# Fitting an antibody to a carrier domain, swap by swap

A protein surface rich in charged and polar groups is already well served by water. An antibody that covers it has to replace the hydrogen bonds it displaces, accommodate the charges and make use of whatever greasy patches are exposed. That was the problem posed by a carrier domain-containing protein from Campylobacterales, where the site combined a helical face with loops bearing several acidic side chains.

The target sequence: MKINLLKKEEKMETKIIKIASELFESNITIESKIGDVENWDSLGQINLFMAIESDLGLSFDPDDVIANDTIKKIIELIDRNKL

The starting antibody Fv: VH: EVKLHQSGAELVNPGASVKISCKAPGYTFTRQAVEWVKQRPGHGLEWIGEINPKNGKTNYNEKFKDKATFTADTSSNTAYMQLSSLTSDDSAVYYCAKNILKYWGQGTTVTVSS VL: DIELTQSPSSMYASLGERVTITCKASQDISDILNWFQQKPGKSPKTLIYHDDILDDGVPSRFSGSGSGQDYSLIISSLEFEDMGIYYCLQRYKKPLTFGGGTKLELK

Computed backbone of the complex, before any changes:
Amino acid sequence: MKINLLKKEEKMETKIIKIASELFESNITIESKIGDVENWDSLGQINLFMAIESDLGLSFDPDDVIANDTIKKIIELIDRNKL
Amino acid sequence: EVKLHQSGAELVNPGASVKISCKAPGYTFTRQAVEWVKQRPGHGLEWIGEINPKNGKTNYNEKFKDKATFTADTSSNTAYMQLSSLTSDDSAVYYCAKNILKYWGQGTTVTVSS
Amino acid sequence: DIELTQSPSSMYASLGERVTITCKASQDISDILNWFQQKPGKSPKTLIYHDDILDDGVPSRFSGSGSGQDYSLIISSLEFEDMGIYYCLQRYKKPLTFGGGTKLELK
């Protein structure tokens, strides 16, 4: 039987990659980092974190926005701050 | 709606090089990477890599890094892929694409003569 | 590289039939998988992004499902215009890789 059931809860990886791919209109992978695609520059980094905050209901410290410049780091940051 | 137009079919000798062009609308050219895909009968589709047209950064599938070279010319809104040291294995249809493989060129057939 | 194995490699189906095409990844790809349709002599056309999001203009009879390593494309009621070759693509890691394709033919 094919999966006719509601899709299971999305992994954080999936959510972040989808948000970034849509924002930058580009192939964002688990290995992507700032500068890998056109719109992922300093402003794009700010816009990415704003999109993540909006979609996931989170709030990030400005120092964390600057420091976490890869998809993996962003996911790790979010996972570390889960309670 | 985005239309990508590729250069015409190529018949080339082994050992030669060929350069395929892919022209995009100016309003979208620098917005997304230009991606390149190879299609051979019996081998399906293979992602060759991509180029960011604004800064020229490339990402190659390791399999093709010594075969393909990407460039982009923002003044003409055209991306290029050069294939070098051609062999019969390079005979294929080559596509350019944009926006996470959403918009595709019409394909360019390269035939390497024997 | 992440391998995608499509099943079946080819199939025949009747108009109105429910068609299911599967794509198995060699590792978990976190739903970062797209589906494409290619008709003879034409470029590939995107059907589905990220496992289950239909691209603009794609008929609602197309759907995607799956998780982890196992994904499916479903055509709820086959129409004549659905004949062609279907490919899955993972974009979880570079290099991006495609499945081997599934040729769908009218019975």
């Amino acid at each position: 039987m094919k999966i006719n059931l509601l899709k299971k809860e999305e992994k954080m990886e999936t959510k972040i990659i989808k948000i970034a791919s849509e924002l930058f209109e580009s192939n964002i992978t688990i290995e992507s980092k700032i500068g890998d695609v056109e719109n992922w520059d300093s402003l794009g980094q700010i816009n990415l974190f704003m999109a993540i905050e909006s979609d996931l209901g989170l709030s990030f410290d400005p120092d964390d926005v600057i420091a976490n410049d890869t998809i993996k780091k962003i996911i790790e940051l979010i996972d570390r701050n889960k309670l | 709606e985005v239309k990508l137009h590729q250069s015409g079919a190529e018949l080339v000798n082994p050992g030669a090089s060929v350069k395929i062009s892919c022209k995009a609308p100016g309003y979208t050219f620098t917005r997304q990477a230009v991606e390149w895909v190879k299609q051979r009968p019996g081998h399906g589709l293979e992602w060759i890599g991509e180029i960011n047209p604004k800064n020229g950064k490339t990402n190659y599938n390791e399999k093709f890094k010594d075969k393909a070279t990407f460039t982009a010319d923002t003044s003409s809104n055209t991306a290029y892929m050069q294939l070098s040291s051609l062999t019969s294995d390079d005979s294929a249809v080559y596509y350019c694409a944009k926006n996470i493989l959403k918009y595709w060129g019409q394909g360019t057939t390269v035939t390497v003569s024997s | 590289d992440i391998e995608l194995t499509q099943s079946p490699s080819s199939m025949y189906a009747s108009l109105g039939e429910r068609v299911t095409i599967t794509c198995k990844a060699s590792q978990d790809i976190s739903d970062i998988l797209n589906w494409f349709q290619q008709k003879p002599g034409k470029s590939p056309k995107t059907l589905i992004y990220h496992d289950d999001i239909l691209d603009d203009g794609v008929p609602s009879r197309f759907s995607g499902s799956g998780s982890g390593q196992d994904y499916s494309l479903i055509i709820s009621s086959l129409e004549f215009e659905d004949m062609g070759i279907y490919y899955c693509l993972q974009r979880y890691k570079k290099p991006l890789t495609f499945g081997g394709g599934t040729k769908l033919e009218l019975k």

The structures and binding effects described here were all computed, so they are plausible predictions and not measurements. Antibody residues carry the label VH or VL for the heavy or light chain, and unlabelled residues belong to the target. Numbering runs sequentially along each chain, without any antibody numbering scheme. Each candidate was built on the best design so far, called the baseline, and compared with it.

## 1. VL I32Y

Following VL I32Y, the antibody was predicted to bind far more weakly. The isoleucine, in CDR-L1, had rested against T14 and I17 on the target's helix. With tyrosine there, no reliable arrangement of the complex emerged. A compact, branched hydrocarbon suits such a patch, and the longer aromatic side chain may simply not have fitted. The starting design remained the baseline.

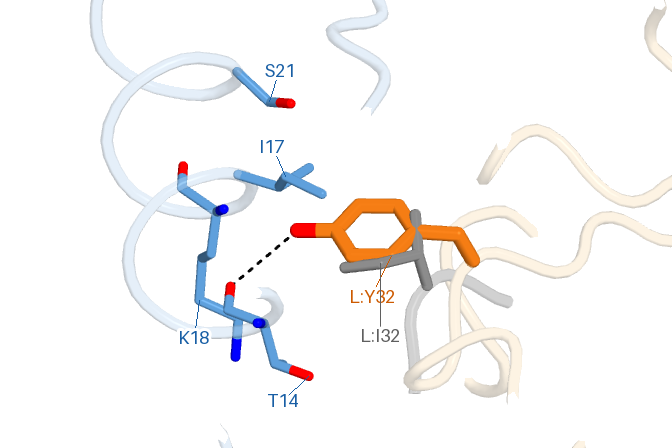
VL I32Y beside target T14, I17, K18 and S21, with the old side chain in gray, the new one in orange and the target's residues in blue. These views use one predicted model apiece and draw its polar contacts as dashes; the description keeps to bonds found in a majority of the models.

## 2. VL R91L

Introducing VL R91L gave essentially no shift in predicted binding. In CDR-L3, the arginine had hydrogen-bonded to S21 and the backbone of I28. Leucine's side chain cannot do that, and it leaned on N27 and T29 instead.

The antibody also shifted on the target. VH Q32 left E25 for V37, VH E35 lost its bond to N27, and VH I100 gained contact with T29 and a bond from its backbone to N27. Gains and losses apparently balanced, and the swap was not kept.

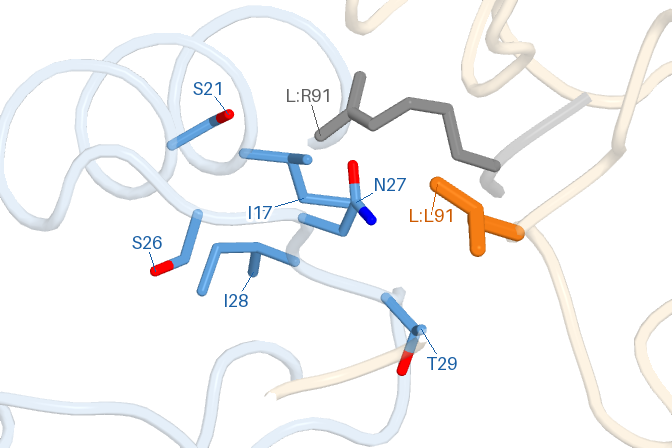
VL R91L with target I17, S21, S26, N27, I28 and T29.

## 3. VH I100F/VL D52T

Within the binding loops, VH I100F/VL D52T disfavored modelled binding. VH I100 in CDR-H3 had nestled against S21, E25 and S26, while VL D52 in CDR-L2 had formed a salt bridge with K7. The candidate could not be placed on the target with confidence. Crowding by the phenyl ring or loss of the negative charge could have been responsible, and both swaps were dropped.

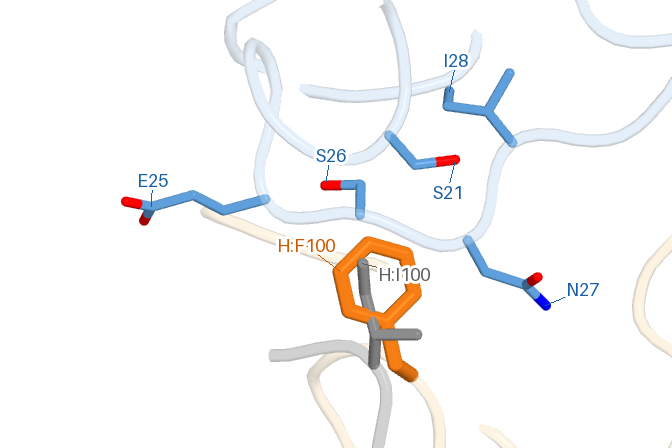
VH I100F with target S21, E25, S26, N27 and I28.

## 4. VH N99Y/VL K93R

When the antibody took on VH N99Y/VL K93R, its predicted engagement with the target was preserved. In CDR-H3, tyrosine lay against E25, which the asparagine had only grazed. In CDR-L3, arginine kept the lysine's contact with I30 and added a salt bridge to E31, but it also came near the positive charge of K72. That repulsion may have offset the new contacts. The baseline did not change.

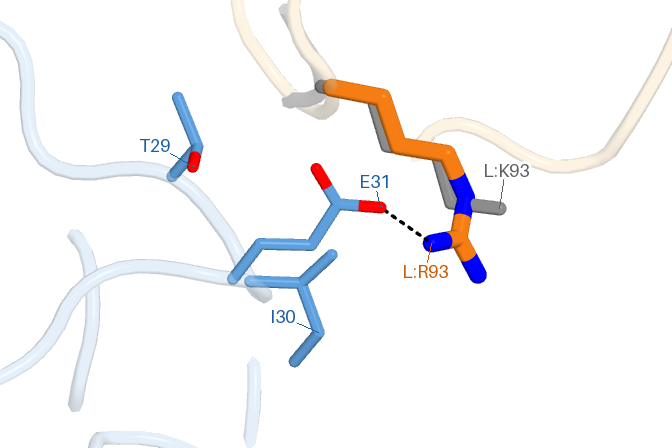
VL K93R with target T29, I30 and E31.

## 5. VL L96Y

Placed in the baseline, VL L96Y appeared highly unfavorable to computed binding. This CDR-L3 leucine had only brushed N27, yet replacing it left the complex without a trustworthy pose. The slight original contact does not explain so large an effect. Such a position usually lies near the junction of VH and VL, where a bulky ring might disturb neighbouring loops. Leucine stayed.

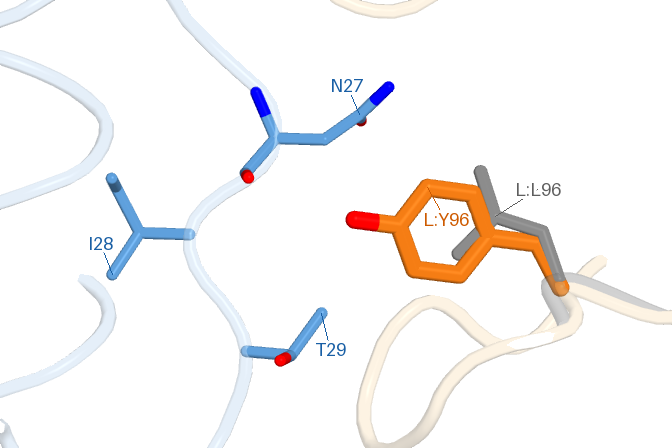
VL L96Y laid onto the earlier design's pose, with target N27, I28 and T29.

## 6. VL D31F

After VL D31F, the antibody was expected to bind more weakly. The CDR-L1 aspartate had lain against K7 and paired with its positive charge. Phenylalanine offers no counter-charge and adds a greasy ring at a polar spot, which plausibly accounts for the decline. The new complex was too uncertain to show where the ring went, and the swap was discarded.

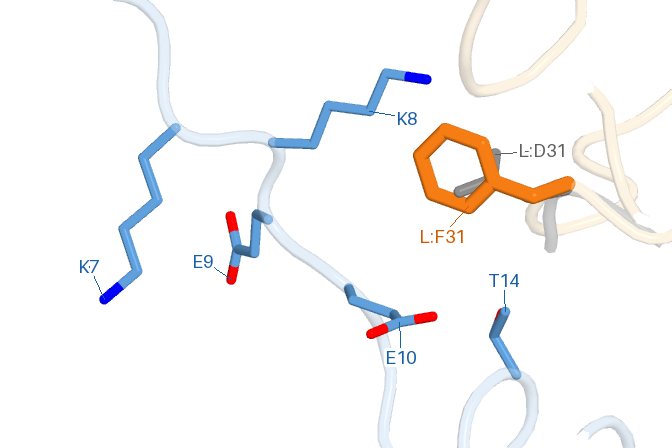
VL D31F with target K7, K8, E9, E10 and T14.

## 7. VL S30E/VL D51N

Introducing VL S30E/VL D51N brought a steep decline in predicted binding. The CDR-L1 serine had sat against E13 and hydrogen-bonded to it, while its backbone bonded to T14. VL D51 in CDR-L2 had made a salt bridge with K7.

No dependable pose was found for the candidate. Glutamate would have put a negative charge beside the acidic E13, and asparagine removed one that had complemented K7. Either could have done the damage, and neither was carried forward.

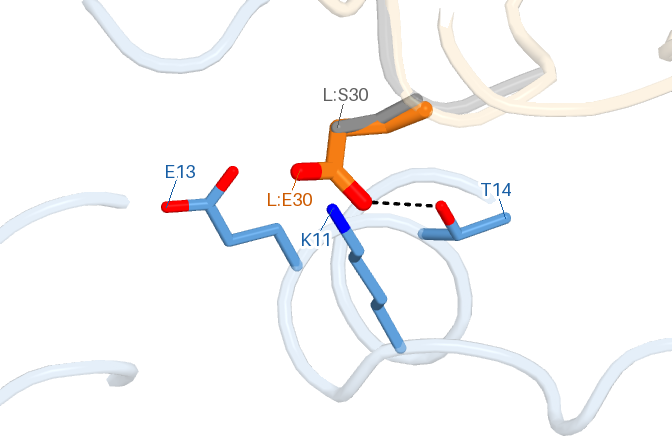
VL S30E with target K11, E13 and T14.

## 8. VH I100F/VL D51M

In the binding region, VH I100F/VL D51M strongly disfavored predicted binding. The pair replaced the isoleucine lying on S21, E25 and S26 and removed an acidic partner of K7, leaving the antibody's placement unresolved. As in candidate 3, phenylalanine arrived together with the loss of a CDR-L2 aspartate, so its own effect could not be separated out. The starting design was still the baseline.

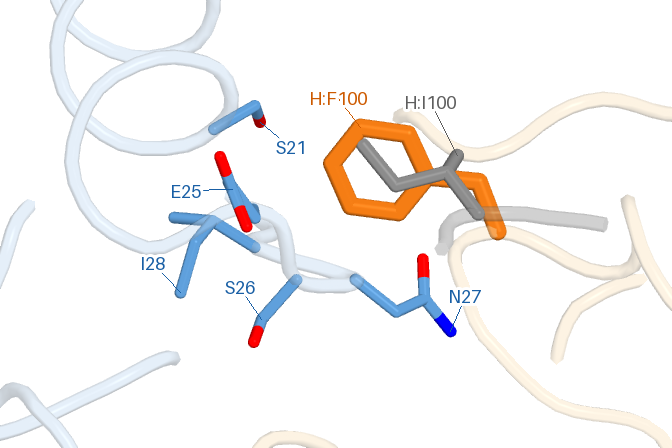
VH I100F among target residues S21, E25, S26, N27 and I28.

## 9. VL Y92T

Once the antibody took on VL Y92T, its modelled engagement was severely impaired. This CDR-L3 tyrosine had spanned helix and loop, hydrogen-bonding to E13 and lying across E13, I17 and I30, while its backbone paired with that of I30. Threonine has a hydroxyl too, but it probably lacked the reach and broad surface for that job. No convincing complex emerged, and tyrosine was retained.

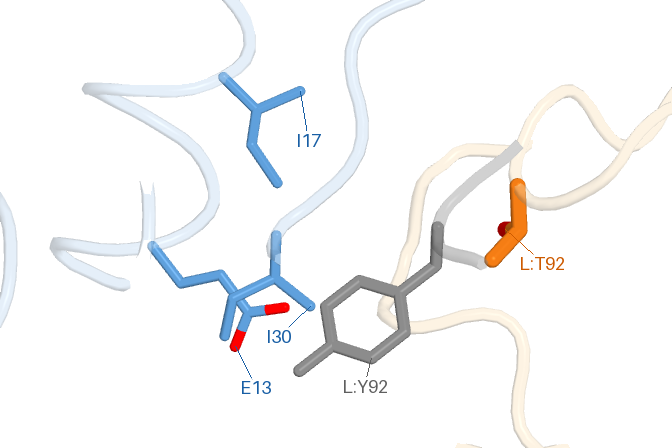
VL Y92T with target E13, I17 and I30.

## 10. VH N52Y

VH N52Y, when placed in the baseline, seemed favorable to predicted binding. The CDR-H2 asparagine had touched E38, and the larger tyrosine covered V37 as well. Nearby, VH E50 gained a hydrogen bond to N27, and VH K57 settled against D36 and bonded to its backbone. The benefit may have come from both the ring's contact with valine and a closer seating of the whole loop. This candidate became the baseline.

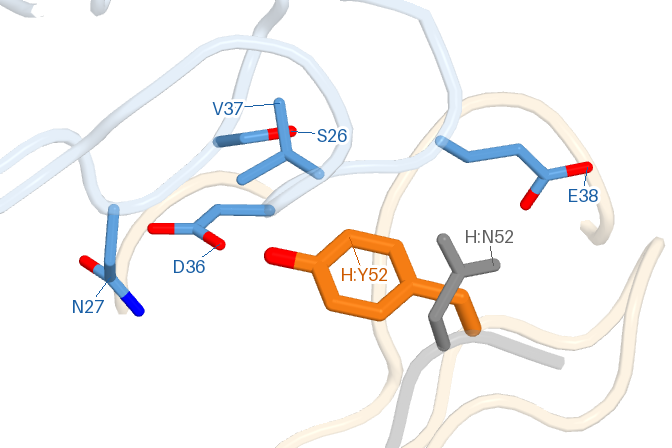
VH N52Y with target S26, N27, D36, V37 and E38.

## 11. VH Y52L/VL D28E

Following VH Y52L/VL D28E, computed binding was weaker. Leucine held on to V37 but lost E38. VH K57 let go of D36, and VL K94 lost a hydrogen bond to the backbone of N27. In CDR-L1, glutamate preserved the aspartate's salt bridge with K11. The contacts made leucine the likelier cause, although the paired swaps left that unproven. The tyrosine design stayed as the baseline.

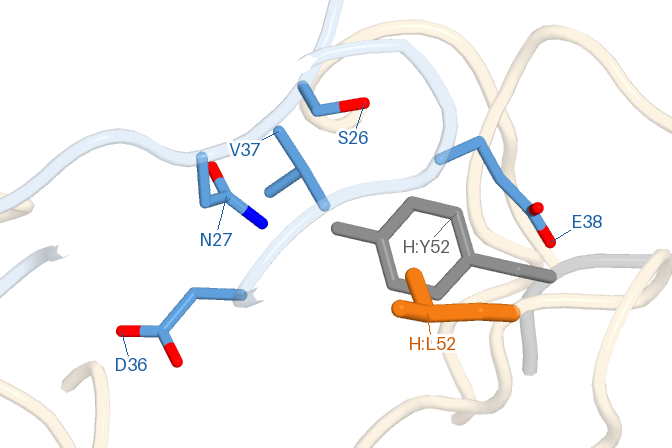
VH Y52L with target S26, N27, D36, V37 and E38.

## 12. VH Y52Q

Introducing VH Y52Q yielded an improvement in predicted binding. Glutamine kept the contact with V37 and, in place of resting on E38, hydrogen-bonded to its backbone. A flexible amide is well suited to the exposed peptide groups of a loop.

The backbone of VH R31 also gained a bond to N39. These additions apparently outweighed the loss of the contacts between VH K57 and D36 and between VL K94 and the N27 backbone. Glutamine was carried into the new baseline.

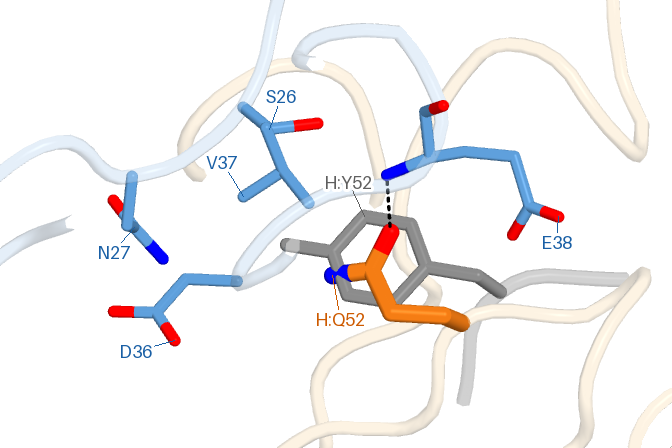
VH Y52Q with target S26, N27, D36, V37 and E38.

## 13. VL R91G

VL R91G within CDR-L3 disfavored modelled binding. In this baseline the arginine only skimmed S21, N27, I28 and T29, and glycine remained marginally near I28 and T29. The larger changes were elsewhere: VH E50 lost N27, VH I100 traded S21 for N27, and VL I32 lost T14, while CDR-H2 gained bonds to D36 and E38.

Since leucine had been tolerated here in the starting design, the position may need bulk or backbone restraint more than charge. Arginine was kept.

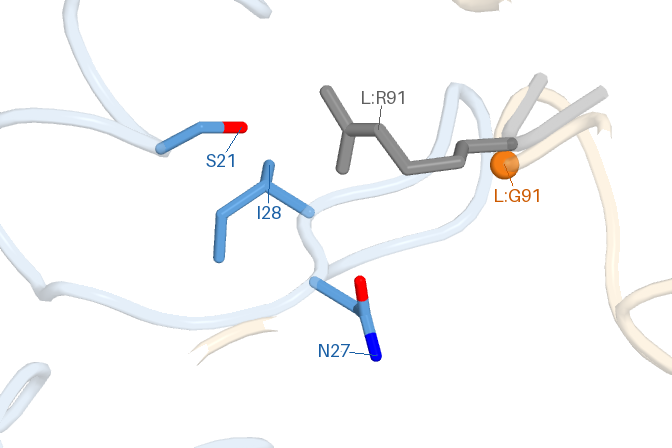
VL R91G with target S21, N27 and I28.

## 14. VL K94T

With VL K94T taken on, the antibody's engagement was predicted to hold steady. The CDR-L3 lysine had lain against T29, whereas the shorter threonine made only glancing contact with T29 and E31. That suggested the lysine's packing and charge contributed little at this spot. The baseline was left as it was.

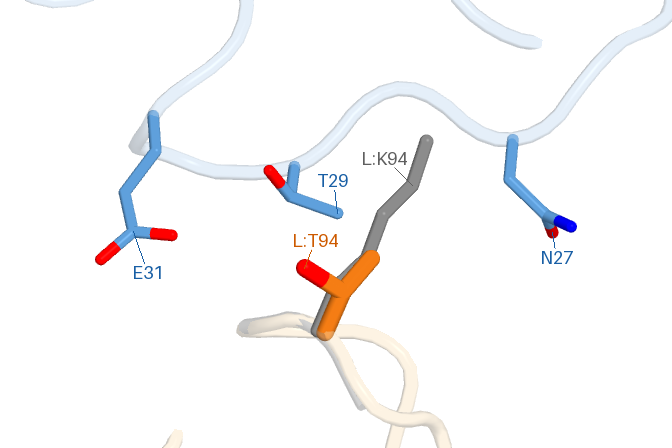
VL K94T with target N27, T29 and E31.

## 15. VH K54Y/VL Y92I

Placed in the baseline, VH K54Y/VL Y92I looked very unfavorable to predicted binding. The new CDR-H2 tyrosine still rested on E38, though without lysine's positive charge. In CDR-L3, isoleucine scarcely reached E13, I17 and T29, and the hydrogen bonds to E13 and I30 disappeared.

The heavy chain found new bonds to E38 and G35, but VH Q52 lost V37 and E38, and VH R31 lost N39. Candidate 9 made the removal of VL Y92 a strong suspect, without clearing the other swap. Both were dropped.

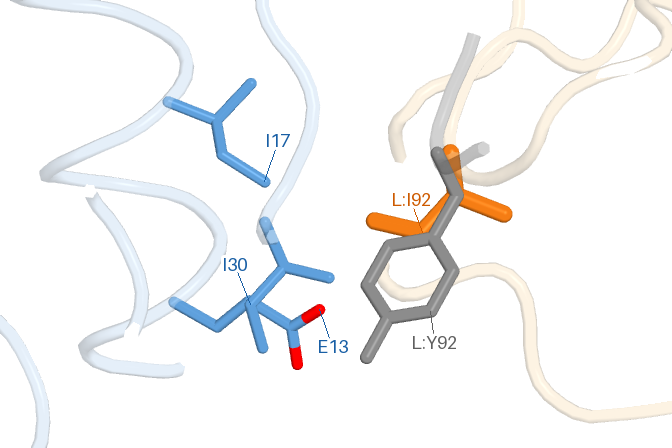
VL Y92I with target E13, I17 and I30.

## 16. VH Q52N/VH N55K

Following VH Q52N/VH N55K, the antibody was predicted to bind more strongly. Asparagine at VH 52 kept glutamine's contact with V37 and its bond to the E38 backbone, and also pressed against E38. Lysine at VH 55 bonded to E38 through its own backbone, just as its predecessor had, and VH K54 gained a similar bond.

The added positive charge plausibly suited a target loop carrying D36 and E38, although the new lysine showed no salt bridge of its own. Both swaps entered the baseline.

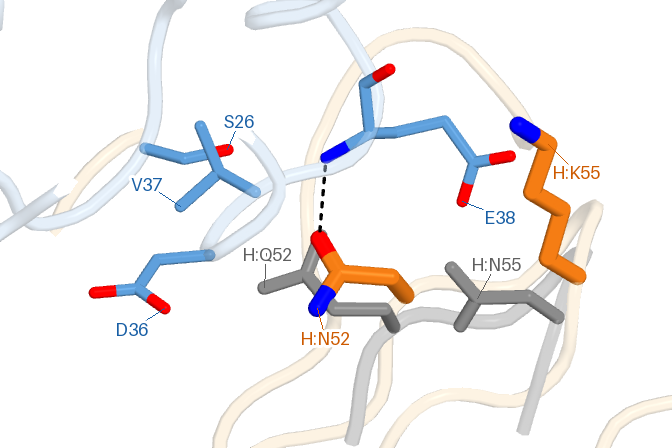
VH Q52N/VH N55K with target S26, D36, V37 and E38.

## 17. VH N52Q

Introducing VH N52Q produced no appreciable shift in computed binding. Glutamine, like asparagine, lay against V37 and E38 and hydrogen-bonded to the E38 backbone. With lysine at VH 55, the two amides appeared interchangeable, which pointed to VH N55K as the source of the previous gain. The baseline kept its asparagine.

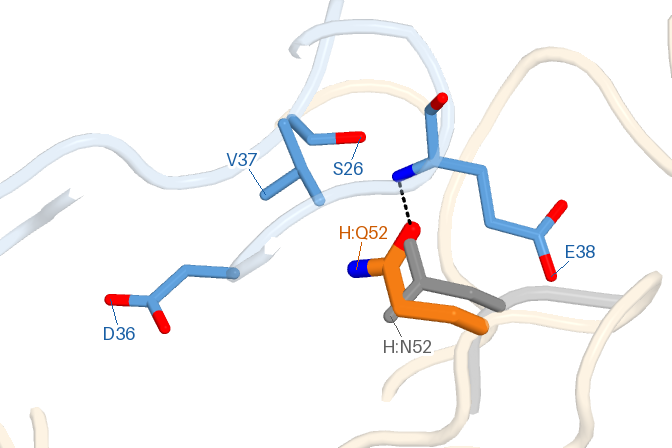
VH N52Q with target S26, D36, V37 and E38.

## The resulting design

The best design overall was candidate 16: VH: EVKLHQSGAELVNPGASVKISCKAPGYTFTRQAVEWVKQRPGHGLEWIGEINPKKGKTNYNEKFKDKATFTADTSSNTAYMQLSSLTSDDSAVYYCAKNILKYWGQGTTVTVSS VL: DIELTQSPSSMYASLGERVTITCKASQDISDILNWFQQKPGKSPKTLIYHDDILDDGVPSRFSGSGSGQDYSLIISSLEFEDMGIYYCLQRYKKPLTFGGGTKLELK

It was predicted to bind far better than the starting antibody, with moderate confidence in the modelled interface. VH 52 had travelled from asparagine through tyrosine and glutamine and back again, so the only net change was VH N55K. In the final model, CDR-H2 lay along the target loop from G35 to E38, with VH K57 bonding to the G35 backbone and forming a salt bridge with D36.

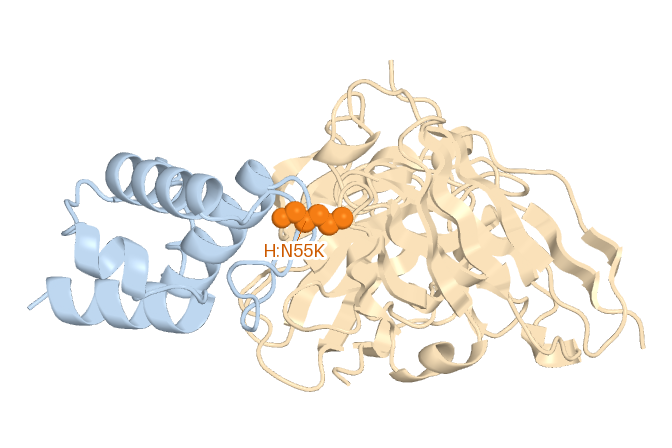
The whole final complex, with the target in pale blue, the antibody in pale orange and the side chain changed by VH N55K as orange spheres.

## What this target wants from a binder

Opposite the target's acidic loop, the predictions favored a positively charged CDR-H2 able to make backbone hydrogen bonds. That meant lysine at VH 55, alongside the existing VH K54 and VH K57, and an amide at VH 52, either asparagine or glutamine, to meet V37 and E38.

Along the helix, they favored keeping the original fit: tyrosine at VL 92 to span E13, I17 and I30, and a compact isoleucine at VL 32 against T14 and I17. The small, polar VL S30 and the branched VH I100 also sat in the final interface, though they were only ever changed in pairs. There was more freedom at VL 94, which accepted threonine, and at VL 91, which accepted leucine.

The predictions argued against tyrosine at VL 32 or VL 96, smaller side chains at VL 92 and glycine at VL 91. They also suggested caution with the aspartates at VL 31, VL 51 and VL 52. Every candidate that removed one fared worse, although only VL D31F was tried alone and their salt bridges with K7 were absent from the final model.